The target is a STAS domain-containing protein from the PVC group.

Target sequence: MYLFEIDKPNNSMHIMLADHFTEEEALELLEKCKARIEEVNPEYKILCDLTALETFEHPAKMIYRNIMDLFNATGAKKIIRLFSDPRQTFGMNIMSTFHYTDDVEIVSTDSLLHALKHLK

Starting minibinder: DMFDELERHAKAALERLDRAVRAKEDPAVIAFRARRTRDYLRAMEEIAKGGQQRIIRALYARIRRILRQ

A model of the two together, with the target as the first chain:
């Protein structure tokens, strides 16, 4: 399950994953990001809240890479990843996904306060 | 101010939660929106000073009212 929101005051996209994140949901999220990219400006930021996520379907990983490629190609400046458990990062193989976003700063934190400070 | 920033996010999340409940969205989605709202409130509690606790209590009461509908 996911939620997608635009936070215009911070020029940011907020993506929240929960429970099971599926291939179908990853495809929907990719299309939402494409459709709403005009609502942010260059050097925008992404908050990816993974604190409620339990499983990330293997087929969804390739689509998630396409989402990261979109962020890189459209001028994203920073991706902030919010975890409740550092093992989520390794379990989702998310570090290998970020090797495809050369010009985007990646920040990982377990604190919502620290995540929001990075969005400013 | 970070407290004001968190309050803005919490209020926006409350509005989305209220709309989701009124629209009778999927119970799992409603629960997730409520969790997101509570995450902002917990962060507000970590940094709250003086009378700011009253703001937090009022926002918790709004969640309860919304979920009782």
């Amino acid at each position: 399950m996911y939620l997608f929101e635009i936070d215009k005051p911070n020029n940011s996209m907020h993506i929240m994953l929960a429970d099971h994140f599926t291939e179908e949901e990853a495809l929907e999220l990719l299309e939402k990001c494409k459709a709403r990219i005009e609502e942010v400006n260059p050097e925008y930021k992404i908050l990816c809240d993974l604190t409620a996520l339990e499983t990330f379907e293997h087929p969804a990983k390739m689509i998630y890479r396409n989402i990261m490629d979109l962020f890189n190609a459209t001028g994203a400046k920073k991706i902030i990843r919010l975890f409740s458990d550092p093992r989520q990062t390794f379990g989702m193989n998310i570090m290998s996904t970020f090797h495809y976003t050369d010009d985007v700063e990646i920040v990982s934190t377990d604190s919502l306060l620290h995540a929001l400070k990075h969005l400013k | 101010d970070m407290f004001d920033e968190l309050e803005r996010h919490a209020k926006a999340a409350l509005e989305r939660l209220d709309r989701a409940v009124r629209a009778k969205e999927d119970p799992a989605v409603i629960a997730f929106r409520a969790r997101r709202t509570r995450d902002y409130l917990r962060a507000m509690e970590e940094i709250a000073k003086g009378g700011q606790q009253r703001i937090i209590r009022a926002l918790y009461a709004r969640i309860r009212r919304i979920l009782r509908q």

All structures and binding effects described here are predicted by computer, not measured at the bench.

What does F32E/R36F/E46K/I47M do to the starting binder? Its F32 lies across target M1, Y2, L3 and M16 through A18, while R36 engages target E5, H14 and M16. Binder I47 rests on target L113, which E46 only grazes.

Prediction: Computed binding goes down sharply, and the starting design remains the incumbent. The mutant has no dependable placement. A charge on a greasy patch is a plausible liability, though the changes cannot be judged separately.

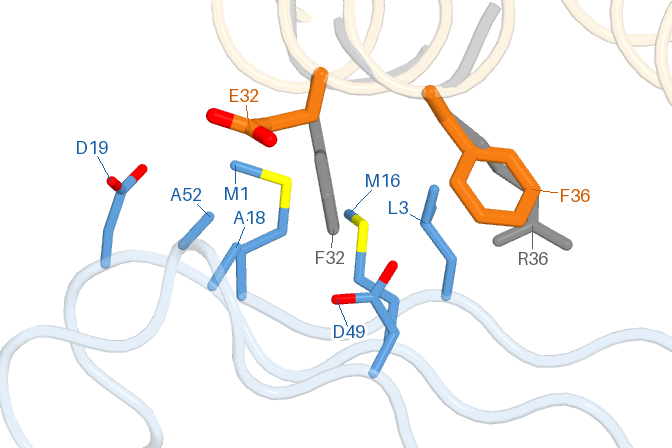
F32E and R36F near target M1, L3 and M16, with old side chains gray, new ones orange and target residues blue. In every panel, a dashed line is a polar contact in that particular model; a bond that most other predictions lack is treated as absent in the text.

How about M2I/R8F/V29K/D39Y? Binder M2 touches target L113, L116 and K117, and R8 forms a salt bridge with target D7 while leaning on P9. Binder V29 meets target M1, and D39 sits near the similarly negative target D49.

Prediction: This is a far poorer predicted binder. Y39 reaches target L82 and L112, but I2 keeps only L113, F8 loses the salt bridge, and K29 approaches the positive target K32. Worse charge pairing may outweigh the new packing.

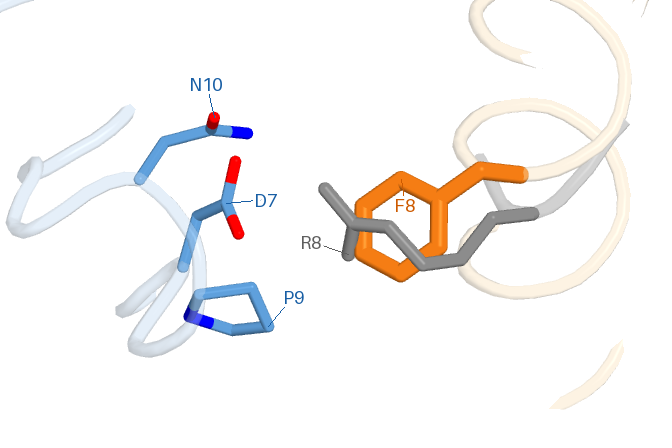
R8F beside target D7, P9 and N10.

What happens with R8F alone, replacing the arginine that meets target D7 and P9?

Prediction: Predicted affinity decreases steeply, and no reliable complex emerges. Phenylalanine cannot pair with an aspartate, which suggests that the salt bridge to target D7 matters.

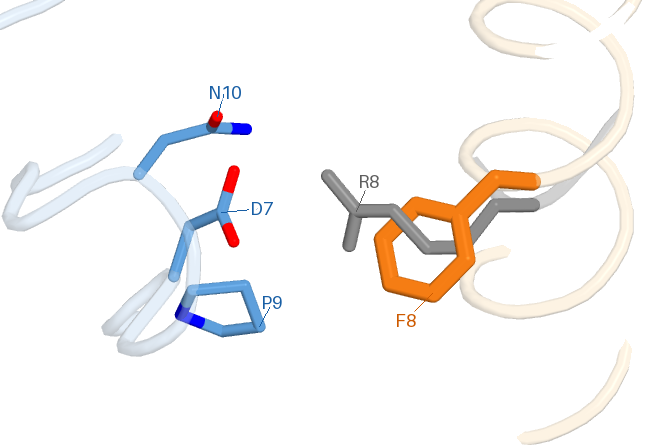
The single change R8F, with target D7 and P9.

Does A28V, which enlarges a binder alanine resting on target M1, make a difference?

Prediction: The mutant is inferior by the score. V28 still touches M1, while binder F32 trades target L17 for A52. The branched side chain may nudge the second helix without gaining a partner of its own.

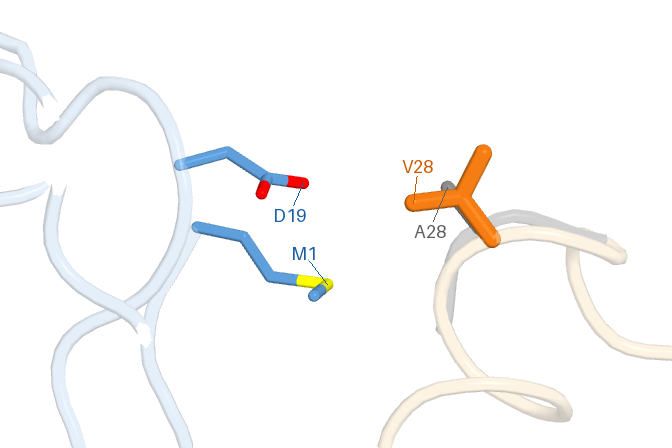
A28V next to target M1 and D19.

Where does L6I/R8K/R36W/D39N lead? Binder L6 nestles against target L113 and L116, R8 and R36 pair with target D7 and E5 respectively, and D39 neighbors target D49.

Prediction: Computed binding goes far down. I6 retains only target L116, K8 finds no lasting partner, and N39 makes only faint contact. W36 covers target H14, M16 and D49 but cannot pair with E5. The lost salt bridges may contribute, even though lysine preserves the charge at position 8.

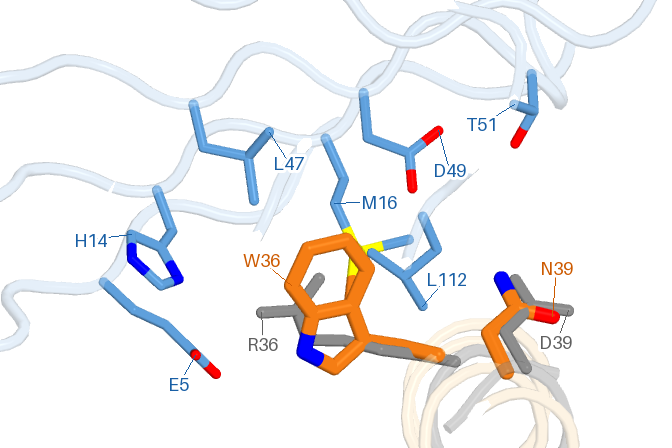
R36W and D39N among target E5, H14, M16 and D49.

And R33F? Binder R33 lies along target L3 and forms a salt bridge with target E5.

Prediction: A much poorer predicted binder results, with its position on the target unresolved. Arginine probably suits this spot because it offers both a hydrocarbon stem for the leucine and a charged tip for the glutamate.

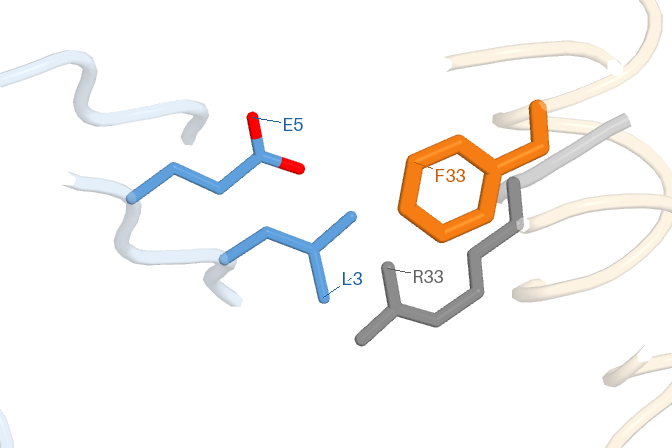
R33F with target L3 and E5.

How does the all-polar set D1E/R8S/R36Q/D39E fare? Binder D1 skims target K120, the arginines pair with target D7 and E5, and D39 lies near target D49.

Prediction: By the score, it is far inferior. E1 and S8 hold no stable contact, Q36 touches only target M16, and E39 brushes target L112. Stripping positive charge from a face that meets acidic residues is a likely cost.

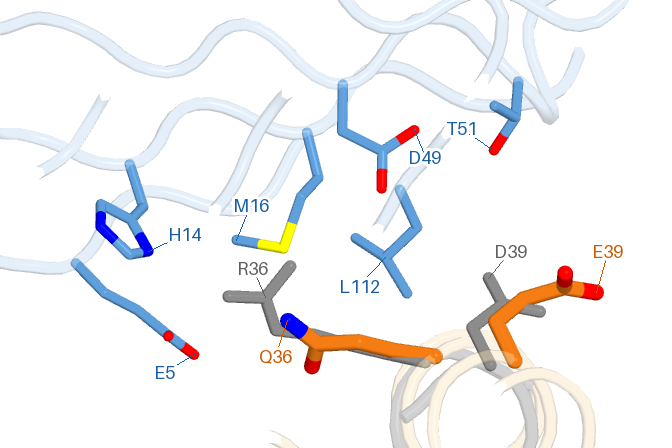
R36Q and D39E near target E5, M16 and D49.

What comes of M2Y/E5L/V29M/Y40H? Binder M2 and Y40 sit on the target helix spanning L112 to K117, and V29 touches target M1. The binder's E5 hydrogen-bonds to target N10, close to D7 and K120.

Prediction: There is a large decrease in predicted affinity. The modelled arrangement is too uncertain to read contacts from, so the cause stays open.

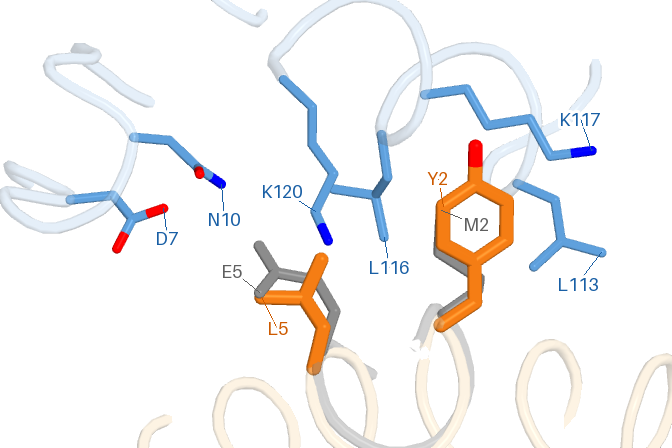
M2Y and E5L overlaid on the incumbent's pose, near target N10, L113 and L116.

What does R36Y do by itself? The binder's arginine makes a salt bridge to target E5, hydrogen-bonds to H14 and presses against M16.

Prediction: Computed binding goes up, and this mutant becomes the incumbent. Y36 keeps only target M16, while binder Y40 gains target L116 and V29 eases away from target M1. A ring may fit the methionine well, and the lost salt bridge may be affordable because binder R16 and R33 still pair with target E5.

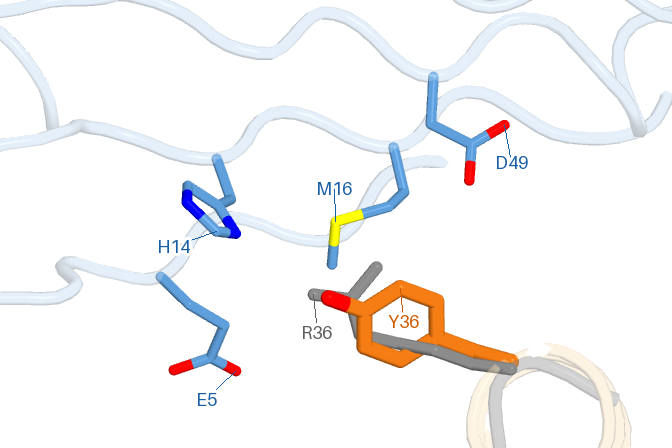
R36Y among target E5, H14, M16 and D49.

With Y36 carried forward, what does M2L/V29A/R33M/Y36N bring? Binder M2 spans target L113, L116 and K117, V29 grazes target M1 and L3, R33 engages target L3 and E5, and Y36 covers target M16.

Prediction: Predicted affinity decreases greatly. L2 holds only target L113, M33 keeps L3 without the salt bridge, and N36 hardly reaches M16. Thinner packing and the missing charge could both contribute.

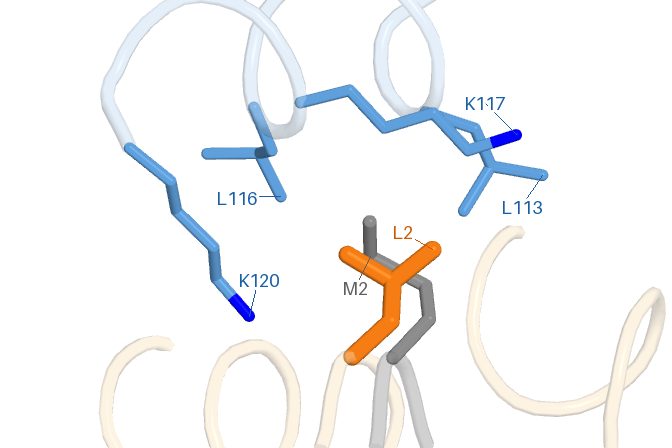
M2L beside target L113, L116 and K117.

What about R16Y, at a binder arginine that both lies against target E5 and pairs with its charge?

Prediction: The mutant is far inferior to the incumbent by the score. Y16 still touches target E5 but forms no salt bridge, so charge appears to be what counts here.

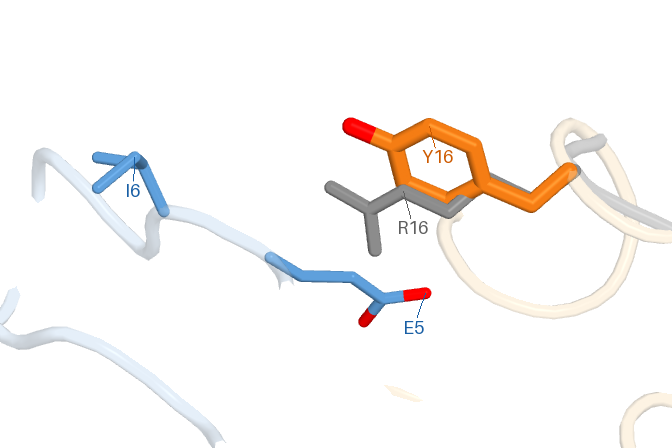
R16Y with target E5 and I6.

Does D39N matter, given that binder D39 sits close to another acid, target D49?

Prediction: Computed binding is essentially unchanged, and the incumbent keeps D39. N39 only skims target D49, T51 and L112. Any repulsion between the acids seems to cost little.

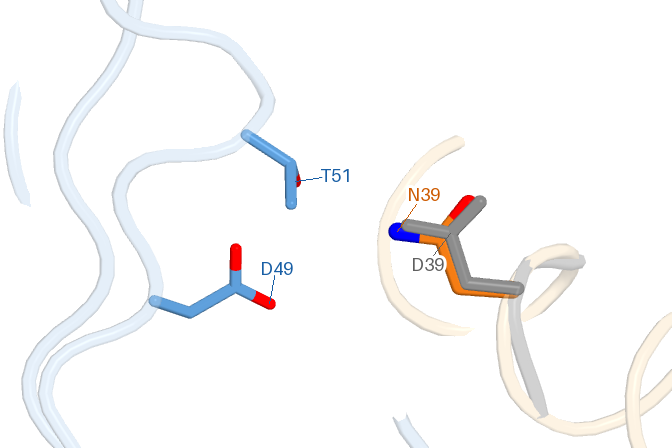
D39N near target D49 and T51.

How does A43L play out, putting a longer side chain where binder A43 meets target L113?

Prediction: It makes a much poorer predicted binder. L43 touches target L112 as well as L113, but binder M2 loses target L116, and binder L6 loses both L113 and L116. The added bulk may prop the binder's first helix away from the target.

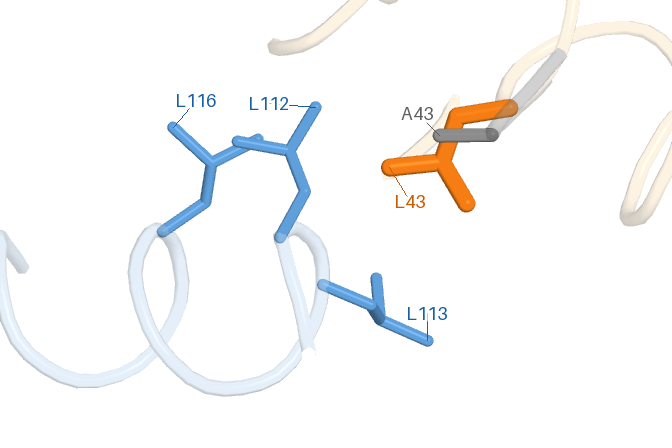
A43L against target L112, L113 and L116.

What follows from L6W/R16N/Y36L/Y40Q? Binder L6 and Y40 share the target's L112, L113 and L116 patch, R16 pairs with target E5, and Y36 rests on target M16.

Prediction: Computed binding goes down a long way, leaving no trustworthy bound structure. Losing R16 is one suspect, given R16Y, but the other changes may add to the damage.

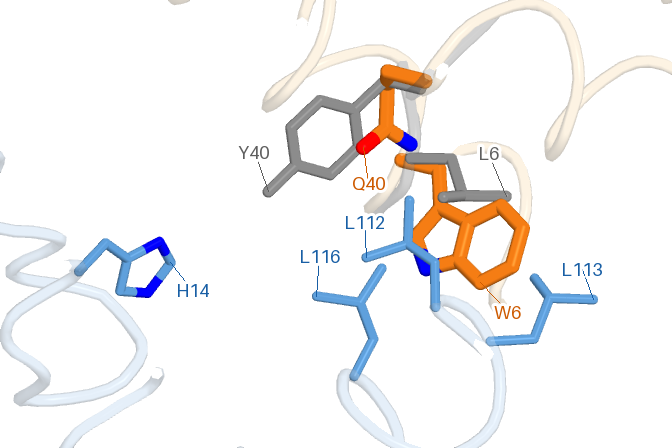
L6W and Y40Q overlaid on the incumbent's pose, with target L112, L113 and L116.

And Y36A/Y40L/E46Q/I47L? Binder Y36 contacts target M16, and Y40 contacts target L112 and L116. Binder I47 sits on target L113, with E46 at its fringe.

Prediction: Predicted affinity decreases markedly. A36 still meets target M16 and L47 still meets L113, but L40 scarcely reaches its leucines, and binder A43 lets go of target L113. Smaller side chains in place of the tyrosines may leave the interface underfilled.

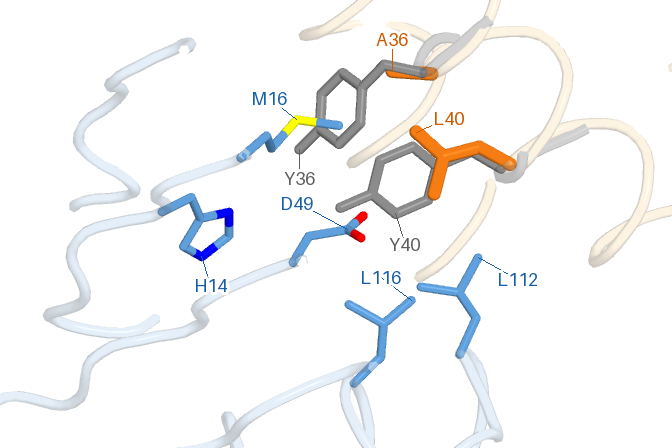
Y40L and Y36A near target M16, L112 and L116.

What is the effect of H9I/F32L/Y36H/E46D? Binder H9 touches target L116, F32 covers the target strands around L3 and M16, Y36 also meets M16, and E46 brushes target L113.

Prediction: This mutant is superior by the score and takes over as the incumbent with all four changes. L32 keeps the old patch except target L17, H36 reaches target L3 as well as M16, and binder R16 gains a hydrogen bond to the backbone of target I6. I9 makes only glancing contact, and D46 nothing lasting. Positions 32 and 36 may fit the strands better together, but no change is isolated, and the same backbone bond also appears in poorer mutants.

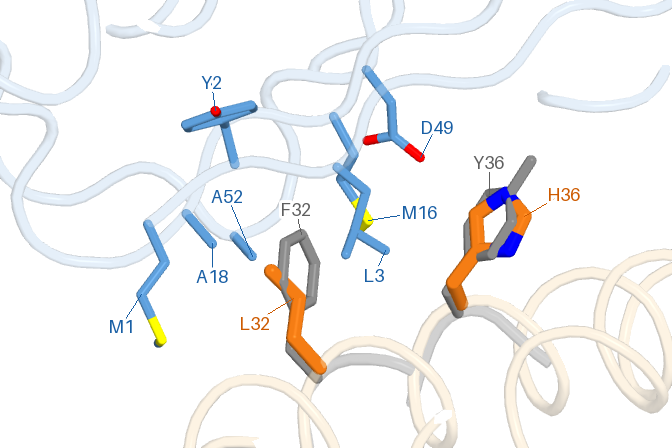
F32L and Y36H over target M1, L3, M16 and A18.

From there, how does E5D/V29L/L32F/R35L do? The binder's E5 hydrogen-bonds to target N10, V29 grazes target M1 and L3, L32 occupies the strand patch, and R35 leans on target A52.

Prediction: Computed binding goes down heavily. D5 gains a salt bridge to target K120, L29 settles on target L3, and F32 regains target L17. However, L35 has no regular partner and binder H36 loses target L3. Those losses may matter, but the contacts do not clearly explain so large a drop.

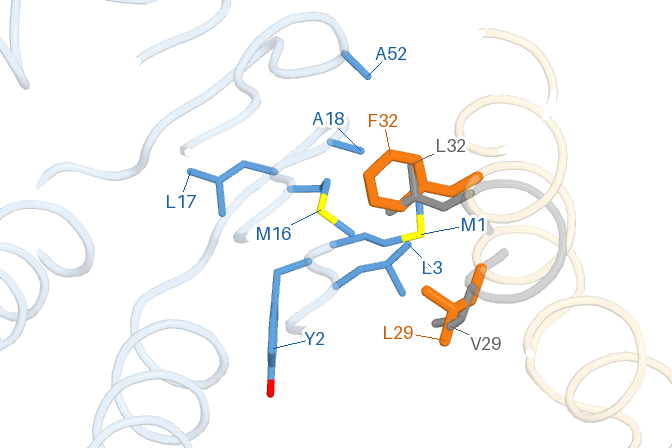
L32F and V29L with target M1, L3, M16 and L17.

What does D1Y/R35L/H36F/Y40Q yield? Binder D1 lightly touches target K120, R35 meets target A52, H36 spans target L3 and M16, and Y40 lies on target L112 and L116.

Prediction: It is a far poorer predicted binder, with no convincing placement. R35L, F36 and Y40Q each occur in other poor mutants, always alongside further changes, so none can be singled out.

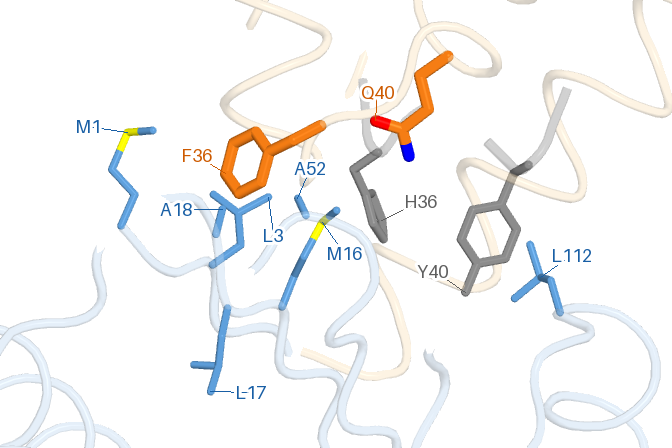
Y40Q and H36F overlaid on the incumbent's pose, near target L3, M16 and L112.

The best design overall carries H9I/F32L/R36H/E46D relative to the start. It is a far better predicted binder than the starting design, and its interface is modelled with confidence.

Final sequence: DMFDELERIAKAALERLDRAVRAKEDPAVIALRARHTRDYLRAMEDIAKGGQQRIIRALYARIRRILRQ

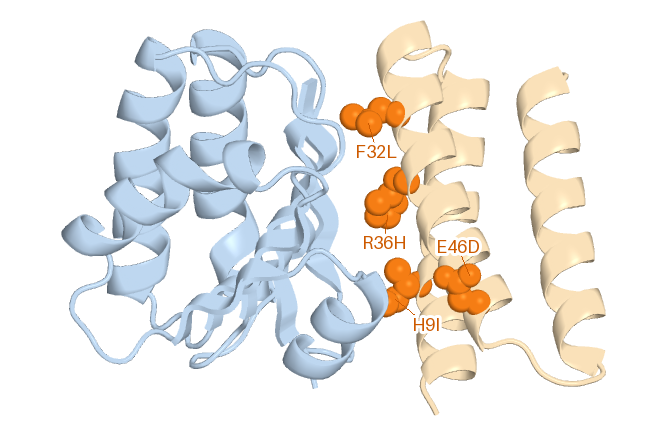
The whole final complex, with the target pale blue, the binder pale orange and side chains that differ from the start as orange spheres.

So what does this target want from a binder? The predictions favor arginines at binder positions 8, 16 and 33, the first facing target D7 and the others target E5. Replacing any one with an aromatic residue sharply lowers computed binding.

Over the target's strand patch of M1, L3 and M16, they favor a hydrophobic side chain at binder position 32, leucine in the best design, and a ring with a polar group at 36. Tyrosine helps there on its own, while histidine is supported only as part of a group. Against the target's helical L112, L113 and L116, the best design keeps the largely hydrophobic M2, L6, Y40 and I47, and it holds R35 against target A52, although none of these is tested alone.

The predictions argue against extra bulk at binder A28 and A43, and show no clear benefit from neutralizing D39. Above all, they favor keeping the three key salt bridges and avoiding any new contact that comes at the expense of a neighbor's packing.